A site made of exposed strand edges, nonpolar patches and scattered charges poses a mixed chemical problem: a binder must pair with backbone, cover greasy surface and compensate any charged group it takes out of water. Here the site belongs to a DUF4926 domain-containing protein from Methylobacterium, and the binder is a nanobody.

Target sequence: MSVVAAFARSSPGSPAEIRELDLVRLAVPVRSDAGQDVPAGAVGTVVGIWAGGSGFEVEFSEPFEALATVRSREISDHQPFHG

Starting nanobody: QVQLVESGGGMVQPGGSLRLSCAASGFAFSSNIMSWVRRAPGKGPEWVSYITRLPGKPIYADSVKGRFTISRDNAKNTLYLQMNSLKPEDTALYYCARLILTWEALIVYWGQGTQVTVSS

All structures and binding outcomes here are computed, not measured. Numbering runs sequentially along each chain rather than by an antibody scheme. Each step mutates the parent sequence, meaning the best design so far.

## Step 1: L99→R

Binder L99, in CDR3, only grazes target F81. How is binding affected by L99→R? Negatively, the prediction says. No reliable bound structure emerges, so contacts cannot explain the loss, though a charge may be awkward beside this aromatic ring. Leucine stays.

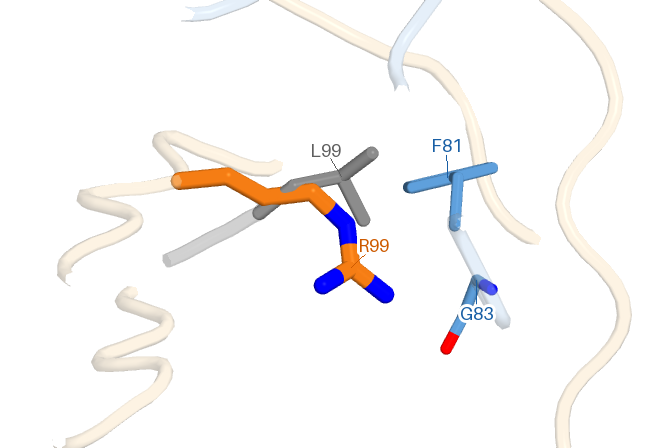
L99→R near target F81 and G83, with the old side chain gray, the new one orange and target residues blue. Throughout, dashed lines are the polar contacts of just the one model drawn; the text goes by what most predictions agree on, which may be fewer bonds.

## Step 2: L54→F

Binder L54, in CDR2, rests against target E59, E65 and A66, with a backbone hydrogen bond to E59. Does L54→F raise, lower or preserve binding? It raises predicted binding and joins the parent sequence.

F54 keeps that bond and lies against target E59, F60 and E65. Binder T52 gains a hydrogen bond to target E59, while binder R53 loses its links to target F60, S61 and E65. The broad ring may fit well enough to outweigh those losses.

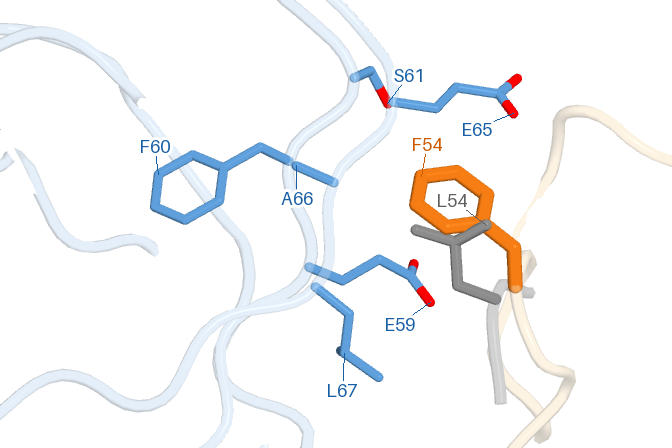
L54→F among target E59, F60, E65 and A66.

## Step 3: L99→R

Binder L99 now sits against target F81. Does L99→R compromise binding relative to this parent sequence? Yes, severely, by prediction, and it is dropped. The variant cannot be placed with confidence; a nonpolar contact has plausibly been traded for a poorly accommodated charge.

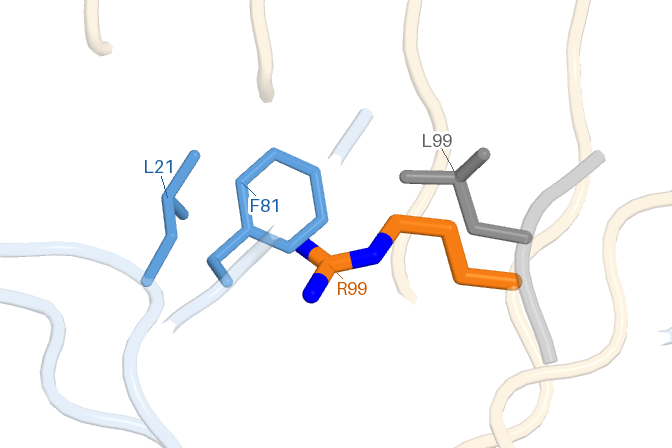
L99→R beside target L21 and F81.

## Step 4: L99→R + T102→S + L106→M

In the binder's CDR3, L99 contacts target F81, T102 brushes target L23, and L106 lies against target F7 and F81 while pairing with the F7 backbone. Is the L99→R + T102→S + L106→M variant a tighter or a looser binder? Much looser, as modelled, with no dependable structure. Arginine alone does similar damage in step 3, so it could account for the result. The set is discarded.

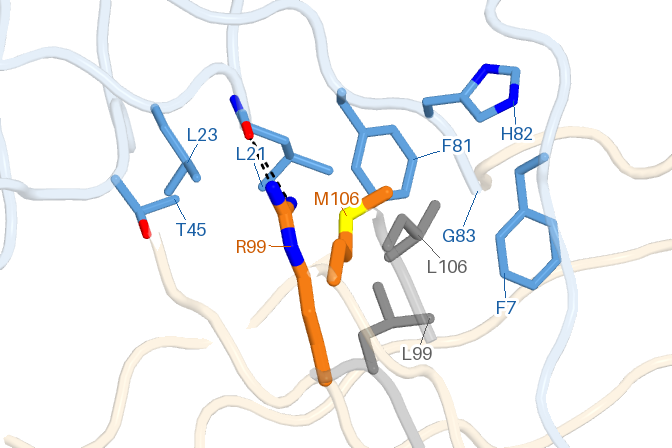
L106→M and L99→R near target F7, L21, L23 and F81.

## Step 5: I107→T

Binder I107, in CDR3, leans on target A6. How does I107→T rate as a modification? Neutral, most likely, for predicted binding, and it is not adopted. Threonine only skims target V4, A5 and A6, and binder T52 loses its hydrogen bond to target E59. Backbone pairing by neighbouring residues probably holds this stretch whichever side chain is present.

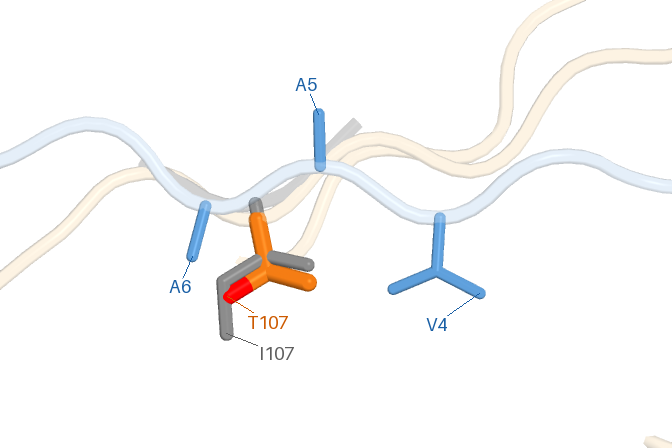
I107→T alongside target V4, A5 and A6.

## Step 6: T102→S

Binder T102 makes only faint contact with target L23. How is binding affected by T102→S? It isn't, really, in the prediction, so the parent sequence stands. S102 makes a backbone hydrogen bond to target R9, and binder Y109 meets target S2. Threonine's extra methyl group appears dispensable.

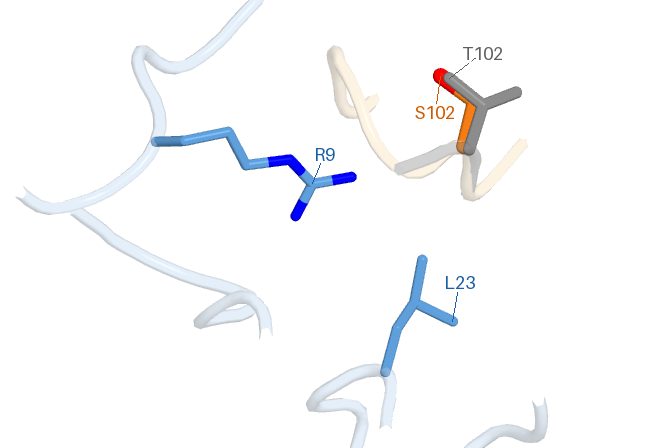
T102→S near target R9 and L23.

## Step 7: L101→P

Binder L101, in CDR3, covers target L23 and F81. Does L101→P raise, lower or preserve binding? It lowers computed binding, and leucine is retained. No convincing complex is found. Proline shortens the nonpolar reach and restricts the backbone, and either could hurt in this parent sequence.

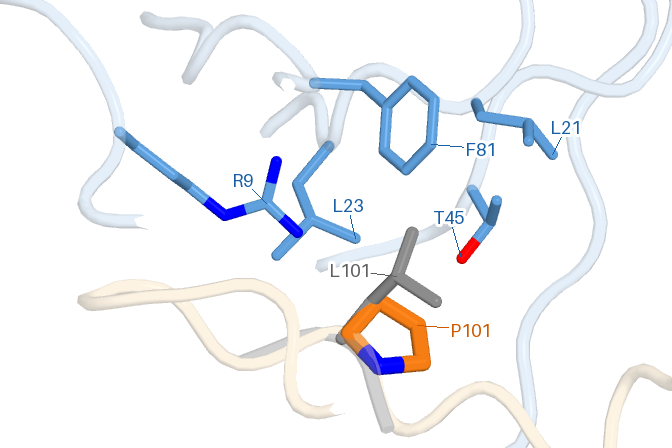
L101→P near target R9, L21, L23 and F81.

## Step 8: L106→M

Binder L106 pairs with the backbone of target F7 and touches the F7 and F81 side chains. Does L106→M compromise binding? No, it is predicted to match the parent sequence, which stays. Methionine keeps these contacts, although binder L101 slips off target L23. One flexible nonpolar side chain seems to stand in for the other.

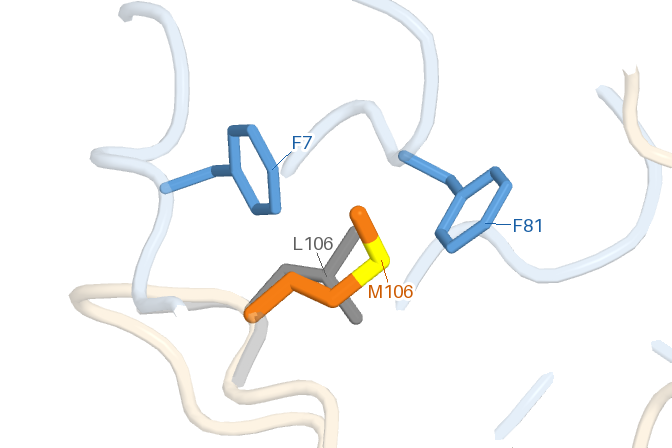
L106→M beside target F7 and F81.

## Step 9: I33→D + T102→S + I107→T

Binder I33, in CDR1, grazes target T45 and E59; binder T102 brushes target L23, and binder I107 rests on target A6. Is the I33→D + T102→S + I107→T variant tighter or looser? Tighter, by prediction, and all three mutations carry forward.

S102 and T107 touch the target only lightly, and D33 sits near the like charge of target E59, normally a penalty. Binder R53 regains its salt bridge to target E65 and its bond to the target F60 backbone, and binder W47 reaches target L21. However, binder residues 52 to 54 lose their hydrogen bonds to target E59. The other two mutations are neutral singly, which points to D33 or to the combination, but the contacts offer no clear explanation.

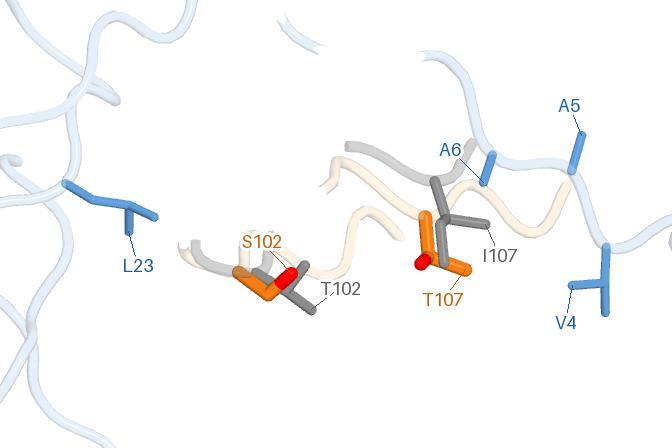
I107→T and T102→S with target V4, A5, A6 and L23.

## Step 10: L106→M

Binder L106 now engages target F7 through both backbone and side chain. How does L106→M rate here? Probably neutral, as computed, so leucine remains. Methionine keeps the backbone bond but gives up the packing, suggesting that side-chain contact with target F7 adds little at this position.

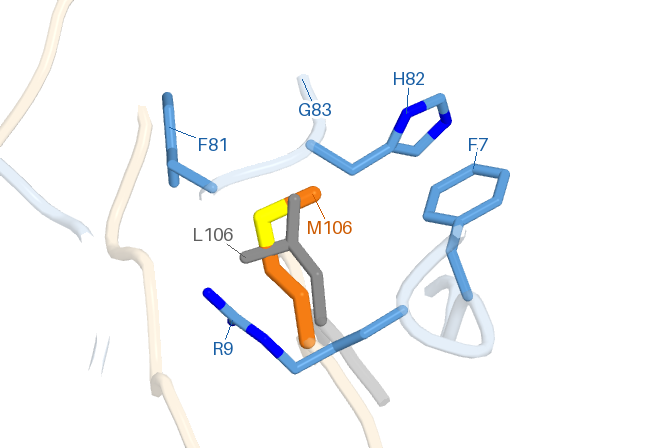
L106→M near target F7, R9 and F81.

## Step 11: T52→N + T107→M

Binder T52, in CDR2, sits against target V47, while binder T107 skims target V4 to A6. How is binding affected by T52→N + T107→M? Very negatively, in the model, and the pair is rejected. There is no trustworthy structure to inspect. Asparagine lacks threonine's branched shape and methionine adds length, but neither can be blamed separately.

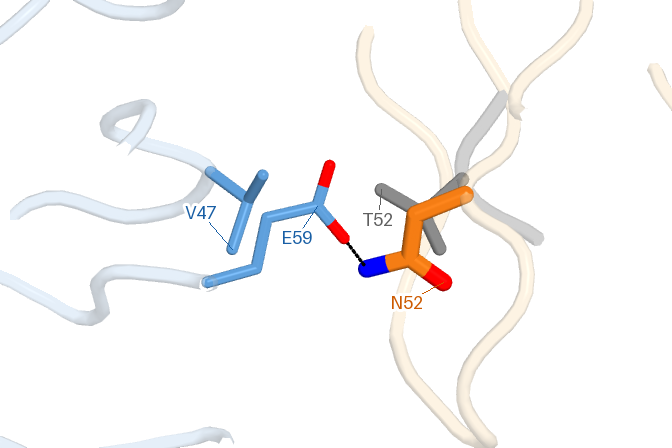
T52→N beside target V47 and E59.

## Step 12: T52→H + R53→Y + W103→Y

Binder T52 touches target V47. Binder R53 forms salt bridges with target E59 and E65 and hydrogen bonds with target F60 and S61. In CDR3, W103 spreads across target L23, V24, R25, V43, D77, H78 and Q79. Does T52→H + R53→Y + W103→Y raise, lower or preserve binding? It lowers predicted binding sharply, and none is kept.

The bound arrangement becomes uncertain. Crowding CDR2, removing its arginine and shrinking the tryptophan ring are all plausible causes that this step cannot separate.

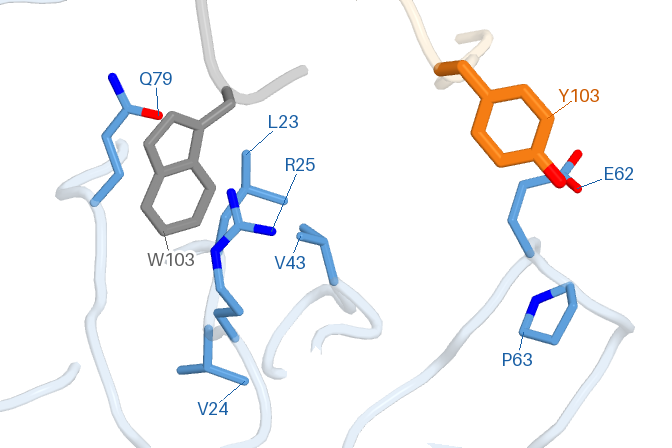
W103→Y, with the variant laid onto the earlier design's pose, near target L23, V24, R25, V43 and Q79.

## Step 13: L99→R

Binder L99 still lies against target F81, in a parent sequence that now carries D33. Does L99→R compromise binding? Yes, the expected loss is large, and leucine stays. No reliable complex forms in the model, so the step 9 mutations apparently do not make this spot hospitable to arginine.

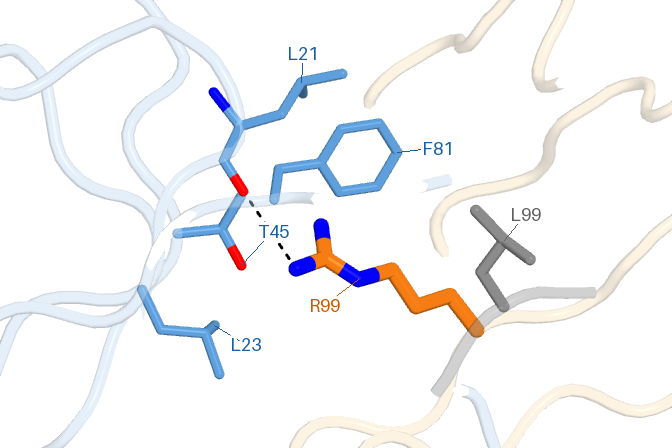
L99→R among target L21, L23, T45 and F81.

## Step 14: R53→T + K57→V + L106→V

In the binder's CDR2, R53 pairs with target E59 and E65, while K57 forms a salt bridge with target E57 and bonds to the target V47 backbone. Binder L106 holds target F7. Is the R53→T + K57→V + L106→V variant tighter or looser? Looser, as predicted, and it is set aside.

T53 has no lasting contact, V57 rests on target V47, and V106 keeps its backbone bond while meeting target R9 and F81. Binder K65 gains a salt bridge to target E20. The lost CDR2 charge pairs may outweigh these gains, although no mutation is isolated.

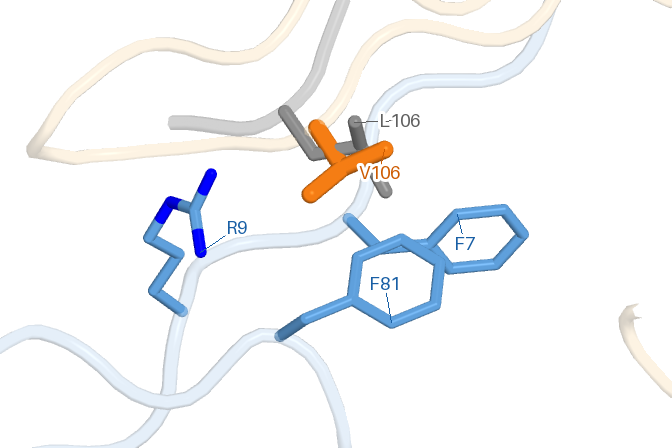
L106→V near target F7, R9 and F81.

## Step 15: P55→A

Binder P55, in CDR2, scarcely reaches target L67. How does P55→A rate? Beneficial, most likely: predicted binding improves, and alanine enters the parent sequence.

A55 settles against target L67 and makes a backbone hydrogen bond to target E59. Binder T52 and F54 also regain hydrogen bonds to that glutamate, while binder R53 loses its salt bridge to it. Proline has no backbone NH, so alanine probably supplies a missing donor for the carboxylate.

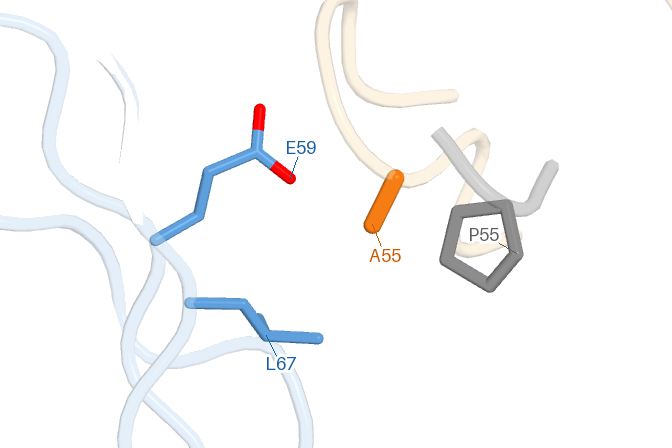
P55→A beside target E59 and L67.

## Step 16: L101→P + L106→M

Binder L101 covers target L23 and F81, and binder L106 pairs with and rests on target F7. How is binding affected by L101→P + L106→M? Positively, in the prediction, and both are kept.

P101 only brushes target R9 and L23. M106 retains the backbone bond and contacts target F81, as binder Y50 now does, while binder L99 loses touch with that ring. In earlier parent sequences, proline alone is harmful and methionine neutral, so the benefit presumably depends on their pairing or on the intervening mutations.

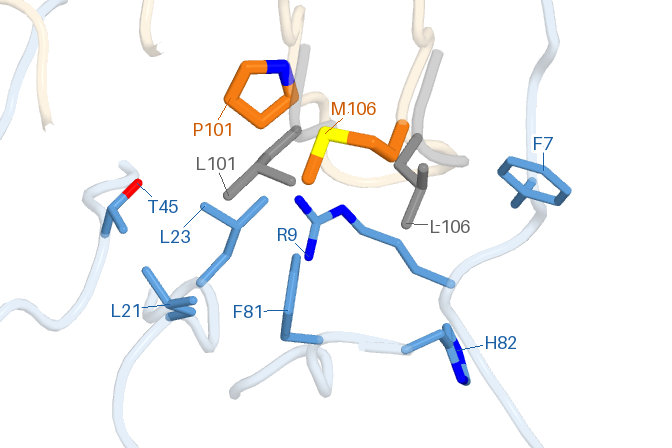
L106→M and L101→P with target F7, R9, L23 and F81.

## Step 17: L99→R

Binder L99 now has no persistent contact with the target. Does L99→R raise, lower or preserve binding? It raises modelled binding and is carried forward.

R99 lies along target F81 and hydrogen-bonds to the backbone of target G83. The parent sequence differs from that of step 13 only by A55, P101 and M106. These may reposition the loop so that arginine's nonpolar stem and polar tip both find partners.

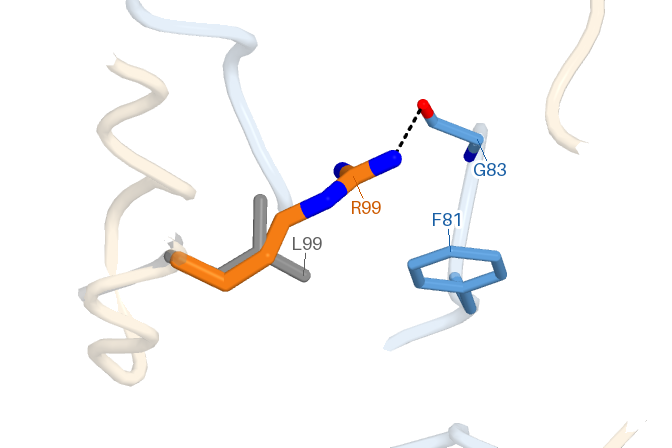
L99→R beside target F81 and G83.

## Step 18: R99→L + S102→T + M106→L

Binder R99 contacts target F81 and G83, binder S102 grazes target R9 and L23, and binder M106 engages target F7 and F81. Does R99→L + S102→T + M106→L compromise binding? Yes, predicted binding falls, and the parent sequence stands.

L99 finds no stable partner, and binder W47 loses target G83. T102 makes a backbone bond to target R9, and L106 keeps methionine's contacts. Losing arginine is the likeliest cause, since step 17 isolates its benefit and the other exchanges are neutral singly in earlier settings.

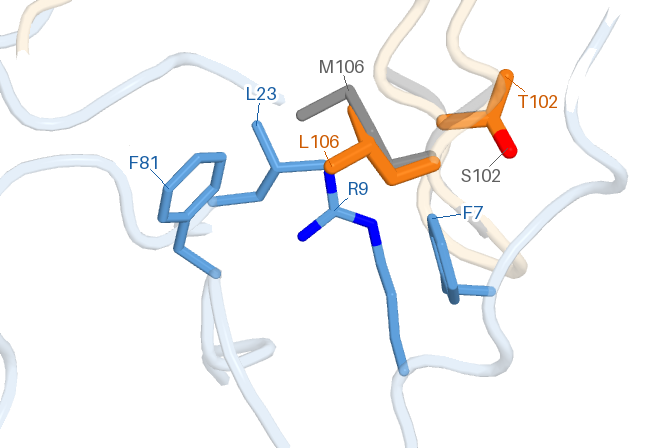
M106→L and S102→T near target F7, R9, L23 and F81.

## What this target asks of a binder

The best design comes from step 17 and is predicted to bind far better than the start, with a confidently modelled interface. It carries I33→D + L54→F + P55→A + L99→R + L101→P + T102→S + L106→M + I107→T.

Final nanobody: QVQLVESGGGMVQPGGSLRLSCAASGFAFSSNDMSWVRRAPGKGPEWVSYITRFAGKPIYADSVKGRFTISRDNAKNTLYLQMNSLKPEDTALYYCARRIPSWEAMTVYWGQGTQVTVSS

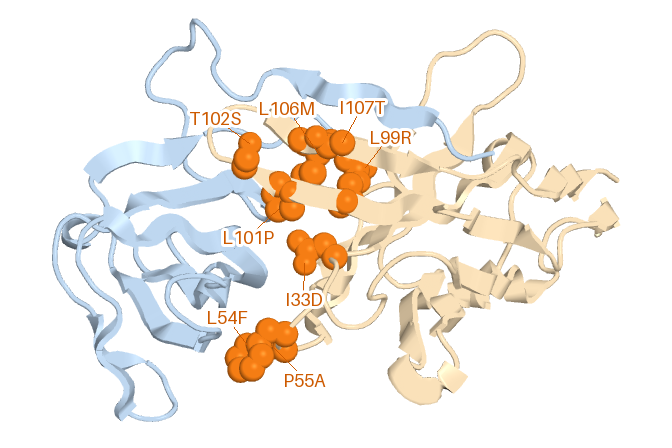
The whole final complex, with the target pale blue, the binder pale orange and side chains that differ from the start as orange spheres.

The predictions favor a CDR3 that pairs as a strand, through binder positions 106, 108 and 110, with target F7, A5 and V3. Leucine or methionine serves at 106, isoleucine or threonine at 107, and serine or threonine at 102. Binder W103 covers a broad patch around target L23 and V43, though it is never tested alone, and the binder's aromatic W47 and Y50 cover target L21 and F81.

In CDR2, the predictions favor surrounding target E59 with hydrogen-bond donors, using threonine at 52, phenylalanine at 54 and alanine rather than proline at 55. Combinations that replace binder T52, or remove the charges of R53 and K57, fare worse and are best avoided.

Around target F81, the favored side chains depend on their neighbours. Binder P101 helps only in a later design alongside M106, and R99 only once A55, P101 and M106 are present. Without that support, the predictions favor leucine at both 99 and 101.